Student: The target is acyl-coenzyme A thioesterase 13 from Asteroidea.

Target sequence: MAASMSISAFKQIWKMLPSGKNFDRVFNKINMVAVSPGRCRCEMTVEEEHTNGQGTLHGGFTMSLLDYMTFFTVVTGTSGQMGVSVRANMNFLQSAKVGEKVAMEAELVKAGKTLAFTKADLFNAKGDVIAQGQQTIYIGNNVTIQDMIKSKMEQL

Starting minibinder: MSIIELLDALLDDMTLSSELGMKIFSVMIQIVRVGEASGDKEIAKKFLEQALEAKDDEEALEKIADEIYKEWEKAKKEKEEKES

This is the structural model for those sequences.
Amino acid sequence: MAASMSISAFKQIWKMLPSGKNFDRVFNKINMVAVSPGRCRCEMTVEEEHTNGQGTLHGGFTMSLLDYMTFFTVVTGTSGQMGVSVRANMNFLQSAKVGEKVAMEAELVKAGKTLAFTKADLFNAKGDVIAQGQQTIYIGNNVTIQDMIKSKMEQL
Amino acid sequence: MSIIELLDALLDDMTLSSELGMKIFSVMIQIVRVGEASGDKEIAKKFLEQALEAKDDEEALEKIADEIYKEWEKAKKEKEEKES
């Protein structure tokens, strides 16, 4: 897949993006391993910080990872549109414990004029789907990553 | 060239459907982040100039990304030392 050849350039931003004090810091141990237009895959090892009170992968973390990953599928699968979440859902099918390796694949399913429909699946090392979800993202505001880049540079 | 002129020139080549355009996109995001971390407009401008010169050269863009990352690490470390 041609987009996997650009991972080294994307690798740096995946360390830079979660480095601040905002919520995205919870993704600082995610390895983005493939990015292409409208698709991405990450991998992680479950650590104690990712677990719920039962010691298994936290459903809220998994839902947040879906949000994070599907956002980028919209950016890369459109003309750079940065949308806002409308609705997300997830089925939690199997637990994962500390030390287990998991992977999330996210995909832009369809982008209309005002709505983008995305999905993501979480897999364990055996290849079982252990969580699956969808997110609908409003893109009718027509705000793009290009707009954001320009705005940020002007603020310097 | 001004920062705005540099941005306009690079954004014309930022095509998210191609590998070259995806690398330009990545470099542009990294320049934003190092500019924010350092608070130094001249650092961001320097990297924009380098990226524009290298916009047709994927290998050069990857080297620029590595340099931006080192500068970003330096800026983050200096900020932490000031706040400690």

Tutor: Every structure and every effect on binding here is predicted by computation, not measured.

Student: What do Glu19Leu and Glu62Val do to the starting binder?

Tutor: The modelled interaction gets weaker, so both are dropped. Glu19, on helix 2, rests against the target's Met5 and Ser6, whereas leucine finds no lasting partner. On helix 4, position 62 trades a hydrogen bond to target Ser8 for packing against Ala9 and Phe10. Either loss could matter.

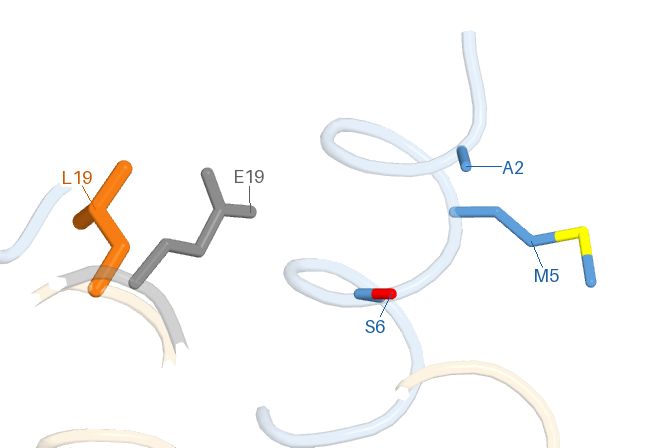
Glu19Leu, with the old side chain gray, the new one orange, and target Ala2, Met5 and Ser6 blue. Dashes in these pictures mark polar contacts in a single prediction; a bond that most other predictions lack is treated as absent in the text.

Student: What about Leu7Phe with Asp66Pro?

Tutor: The calculation strongly disfavors the pair. Leu7, on helix 1, lies against target Lys150 and Met153, and Asp66 hydrogen-bonds to target Gln12. The variant cannot be placed reliably, so its contacts are unknown. Proline may disrupt helix 4, though this trial doesn't isolate it.

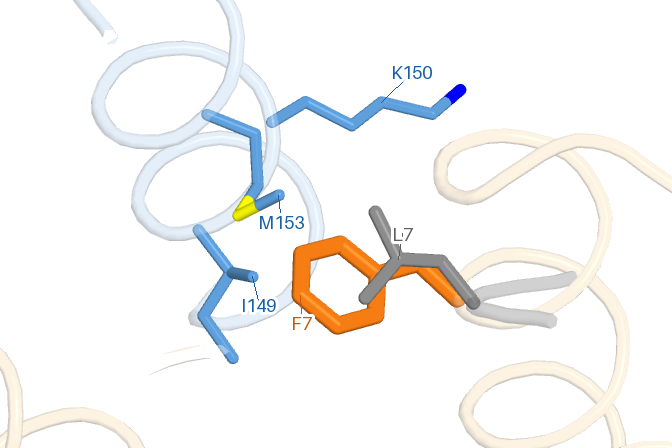
Leu7Phe with target Ile149, Lys150 and Met153.

Student: And Leu7Trp with Phe25Val?

Tutor: The modelled interface deteriorates sharply. Tryptophan keeps leucine's partners and adds target Gln146 and Ile149. On helix 2, however, Phe25 sits against target Phe10 and Ile145, while valine only grazes Ile145. Removing the ring may leave a nonpolar patch poorly covered, or tryptophan may be too bulky.

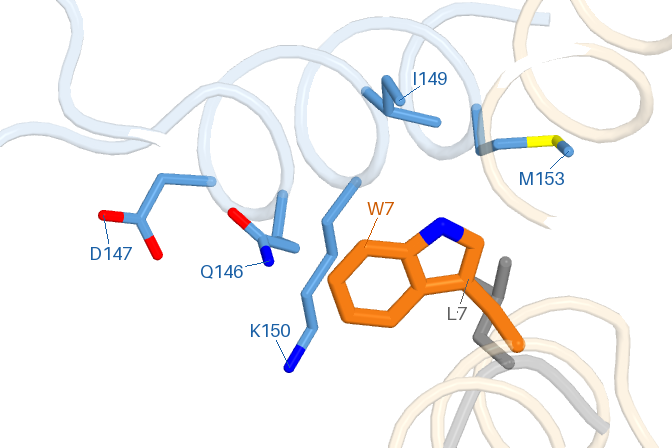
Leu7Trp beside target Gln146, Ile149, Lys150 and Met153.

Student: How do Ile4Met and Arg33Tyr fare?

Tutor: The modelled interaction gets stronger, and this becomes the working design. On helix 1, Ile4 meets only target Glu154, while the longer, flexible methionine also reaches Lys150 and Met153. On helix 2, tyrosine keeps arginine's contacts with target Met16 and Leu17, nonpolar residues that may suit an uncharged ring. Either change could be responsible.

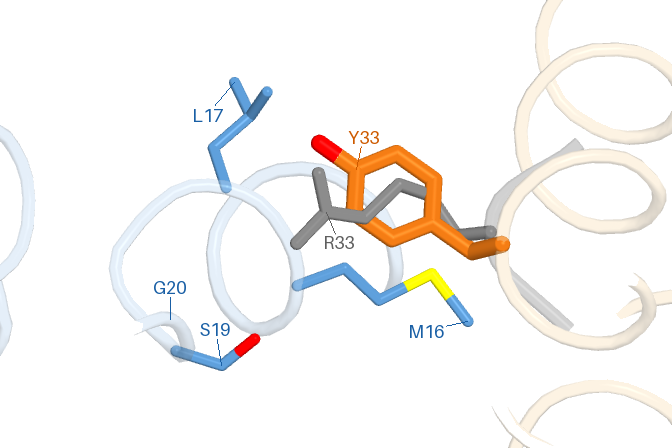
Arg33Tyr with target Met16, Leu17, Ser19 and Gly20.

Student: What follows from adding Leu16Gln and Glu83His?

Tutor: They are disfavored by the calculation and left out. The binder's loop residue Leu16 touches target Val75 and Ser79, and Glu83, on helix 4, forms a salt bridge with target Lys21. Neither replacement holds a stable contact, so the cost may be lost nonpolar packing, lost charge pairing or both.

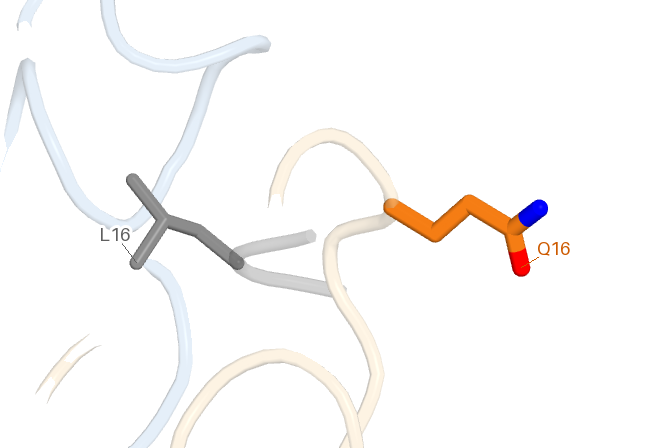
Leu16Gln, with the old binder laid onto the new pose and no target residue near enough to draw.

Student: What does Val32Ile do alone?

Tutor: The modelled interface is essentially unchanged, so valine stays. Either side chain on helix 2 meets target Ile149, Lys152 and Met153. The extra carbon apparently fits but finds no new partner.

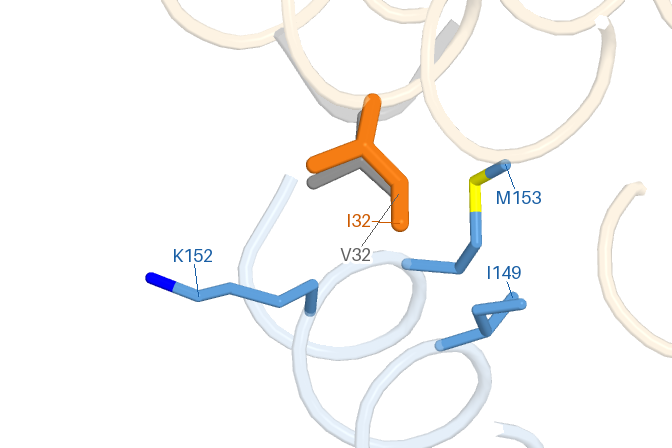
Val32Ile beside target Ile149, Lys152 and Met153.

Student: And Met22Trp?

Tutor: The calculation has no clear preference, and methionine remains. From helix 2, Met22 contacts target Met5 and Phe10, and tryptophan extends this to Val35, Ser36, Pro37 and Thr76. Losses elsewhere, including binder Glu62's salt bridge to target Lys11, may offset the wider reach.

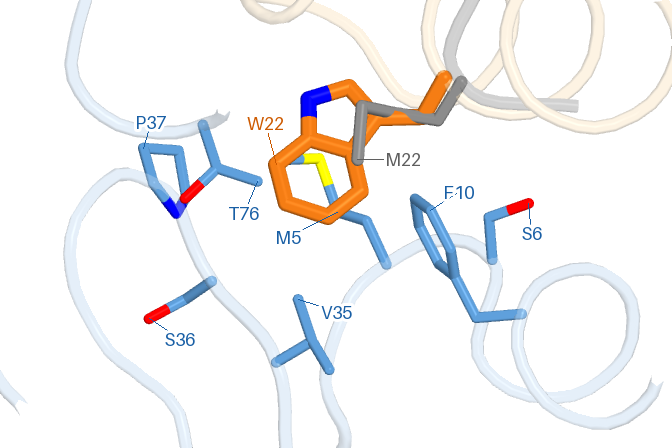
Met22Trp among target Met5, Phe10, Val35, Ser36, Pro37 and Thr76.

Student: What happens with Leu48Asp?

Tutor: The modelled interaction gets much weaker. Leu48, on helix 3, leans on target Met153, which aspartate hardly reaches. The binder shifts, and its Ile3, Met4 and Leu7 lose contact with target Met153, Glu154 and Lys150, respectively. A short, charged side chain probably suits this greasy spot poorly.

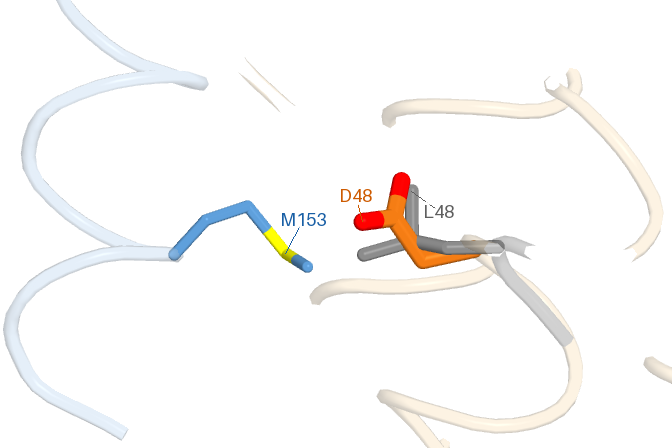
Leu48Asp with target Met153.

Student: How about Glu19Leu paired with Lys41Trp?

Tutor: That pair is heavily disfavored by the calculation. Leucine touches target Ala3 and Met5 but lacks glutamate's hydrogen bond to the Ser6 backbone. On helix 3, tryptophan keeps lysine's contact with target Leu156 and adds Met153. Binder Ser26 also loses its hydrogen bond to the backbone of target Ala9. These contacts don't readily explain so large a drop.

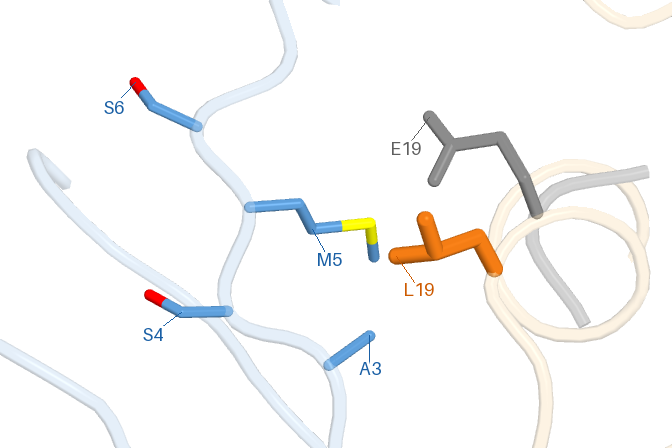
Glu19Leu beside target Ala3, Ser4, Met5 and Ser6.

Student: What do Tyr33Lys and Lys76Met give?

Tutor: The modelled interaction holds about level, and neither is kept. Lysine at 33 retains target Met16 but lets go of Leu17. On helix 4, methionine cannot make Lys76's hydrogen bond to the backbone of target Ser19. Neither lost contact appears essential.

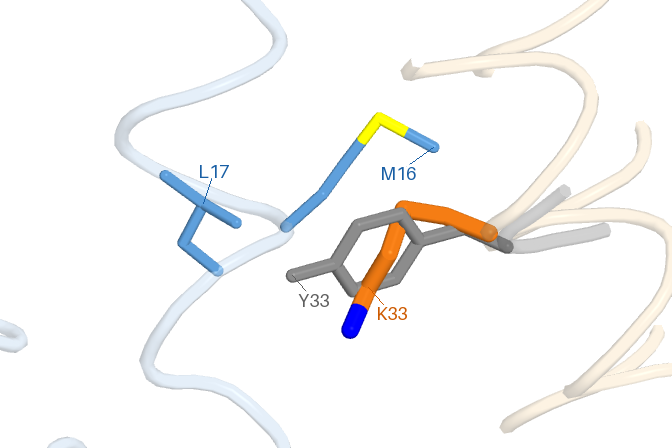
Tyr33Lys with target Met16 and Leu17.

Student: And Leu48Phe?

Tutor: It makes little difference to the calculation, so leucine stays. Phenylalanine also rests on target Met153. Taken with the aspartate trial, this suggests that nonpolar character matters more here than exact shape.

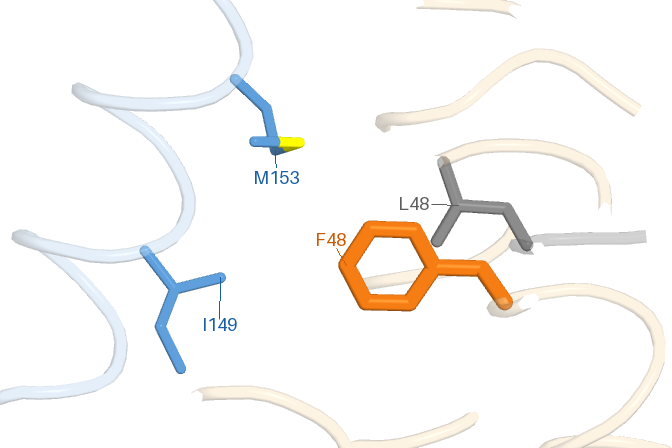
Leu48Phe near target Ile149 and Met153.

Student: What comes of Ile3Met?

Tutor: The modelled interface neither improves nor deteriorates appreciably, and isoleucine remains. From helix 1, methionine keeps the contact with target Met153 and adds Leu156. That leucine ends the target chain and may be too mobile to offer much.

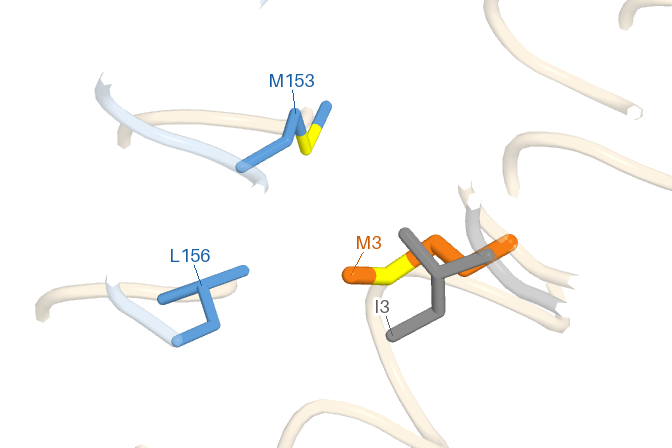
Ile3Met beside target Met153 and Leu156.

Student: How does the trial of Leu7His and Met14Tyr go?

Tutor: The modelled interaction is about as strong as before, and the pair isn't adopted. Histidine preserves the contacts with target Lys150 and Met153. In the binder's loop, Met14 only brushes target Gln146 and Ile149, while tyrosine settles against Gln146. Position 7 seems to accept a more polar ring, at least in this pairing.

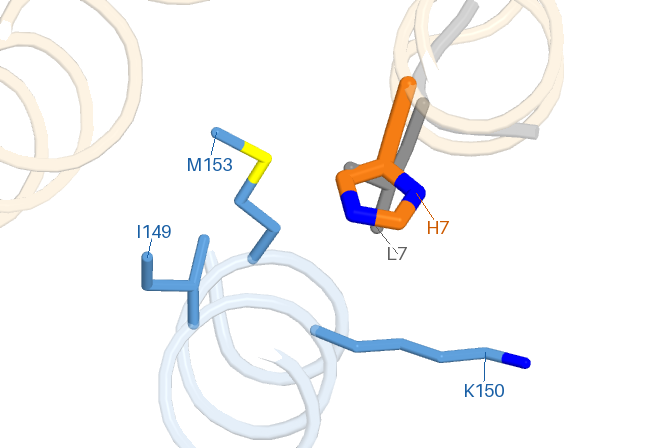
Leu7His with target Ile149, Lys150 and Met153.

Student: What about Phe25Asn with Lys41Tyr?

Tutor: The modelled interface deteriorates greatly. In the working design Phe25 covers target Ile145 and Ile149, whereas asparagine hydrogen-bonds to Gln146 instead. Tyrosine at 41 only skims target Leu156, which lysine lies against. A hydrogen bond is probably poor compensation for nonpolar packing. This fits the Phe25Val trial, though both include another change.

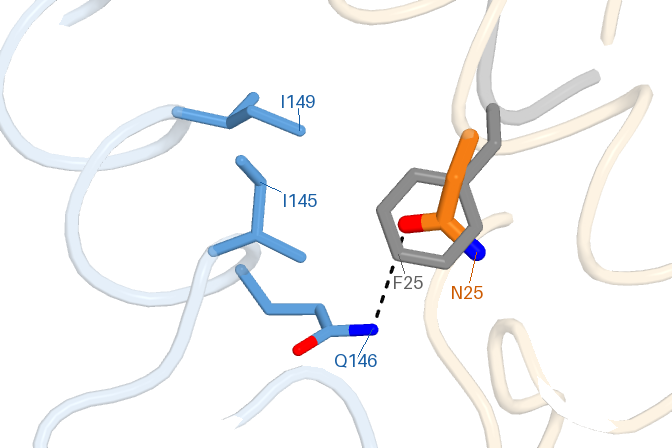
Phe25Asn beside target Ile145, Gln146 and Ile149.

Student: What does Glu19Pro do?

Tutor: The calculation rates it about even, so glutamate stays. Proline gives up the hydrogen bond to target Ser6 and only lightly meets Ser4 and Met5. That bond therefore looks dispensable, and its loss alone is unlikely to explain the results with Glu19Leu.

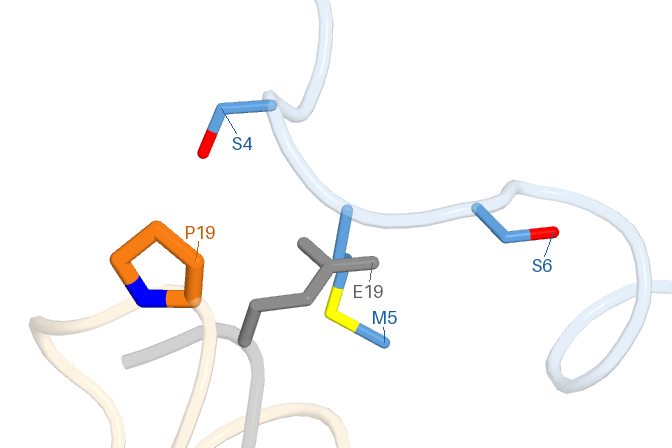
Glu19Pro with target Ser4, Met5 and Ser6.

Student: And Tyr33Gln?

Tutor: There is no real change in the modelled interaction, and tyrosine is retained. Like lysine, glutamine touches target Met16 but not Leu17. The ring seems unnecessary, which hints that Ile4Met contributes to the earlier gain, although no trial tests it alone.

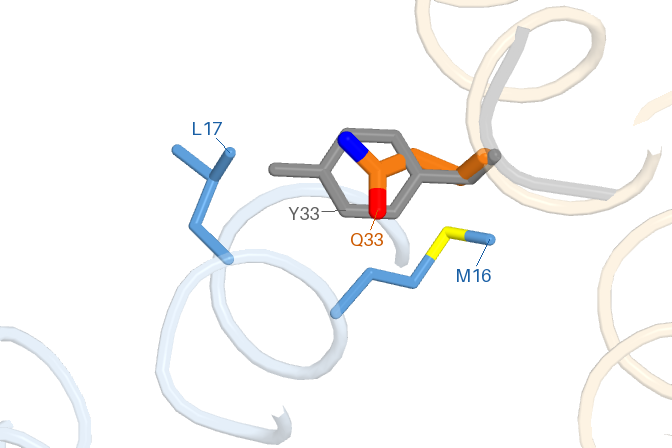
Tyr33Gln near target Met16 and Leu17.

Student: What about Lys76Met by itself?

Tutor: The modelled interface fares much the same, so lysine remains. The hydrogen bond to the backbone of target Ser19 disappears, leaving a glancing contact. As the paired trial suggests, this bond probably adds little.

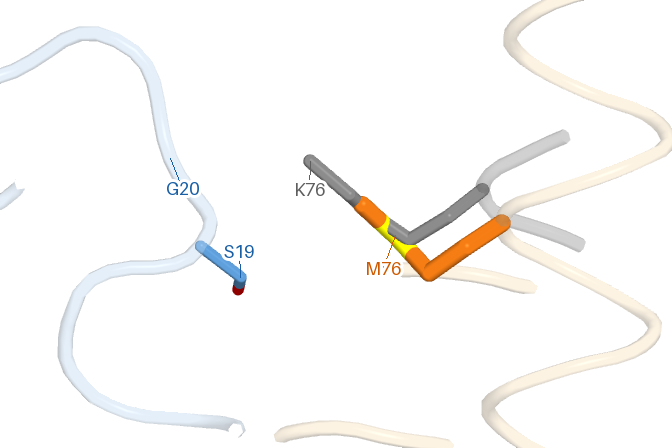
Lys76Met beside target Ser19 and Gly20.

Student: How does Met28Leu turn out?

Tutor: The modelled interface improves, and the change joins the working design. Both side chains, on helix 2, only graze target Ile149 and Met153. Elsewhere, binder Met22 gains target Thr76, while some contacts with target Lys11, Gln12 and Lys152 fade. The contacts don't explain the gain, though the less flexible leucine might steady the binder's own packing.

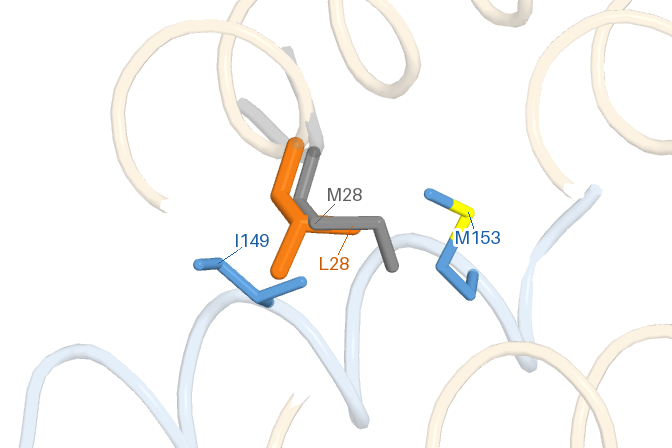
Met28Leu with target Ile149 and Met153.

Student: Which design comes out best overall?

Tutor: The one carrying Ile4Met, Met28Leu and Arg33Tyr. The calculation favors it over the start and predicts its interface with confidence.

Final sequence: MSIMELLDALLDDMTLSSELGMKIFSVLIQIVYVGEASGDKEIAKKFLEQALEAKDDEEALEKIADEIYKEWEKAKKEKEEKES

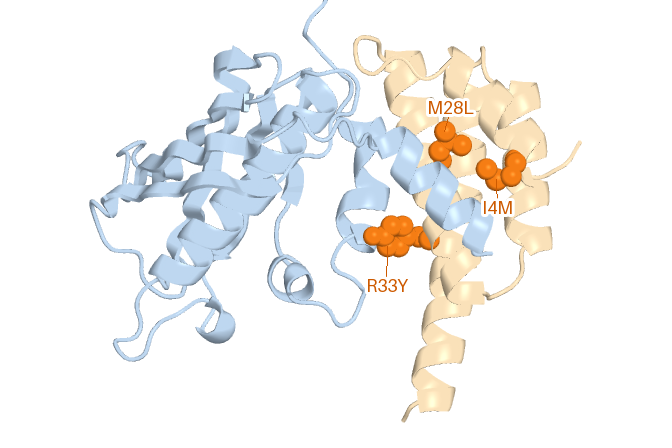
The whole final complex, with the target pale blue, the binder pale orange and side chains that differ from the start as orange spheres.

Student: So what does this target want from a binder?

Tutor: The predictions favor nonpolar cover for the target's Ile145, Ile149 and Met153, along with Phe10, Ile13 and Met16. The clearest case is binder position 48, where leucine or phenylalanine serves. Leucine is favored over methionine at 28, and paired changes point to phenylalanine at 25, methionine at 4 and possibly leucine at 16. Valine or isoleucine suits 32, while 33 accepts tyrosine, lysine or glutamine.

Binder Ile29, Ile31, Tyr69 and Trp72 add packing, and Asp8 and Glu36 form salt bridges with target Lys150 and Lys152, though no trial changes them.

The predictions argue against aspartate at 48 and, less certainly, against small or polar residues at 25, proline at 66, leucine at 19 and aromatic rings at 41. Reaching more of the target from 3 or 22 brings no predicted benefit.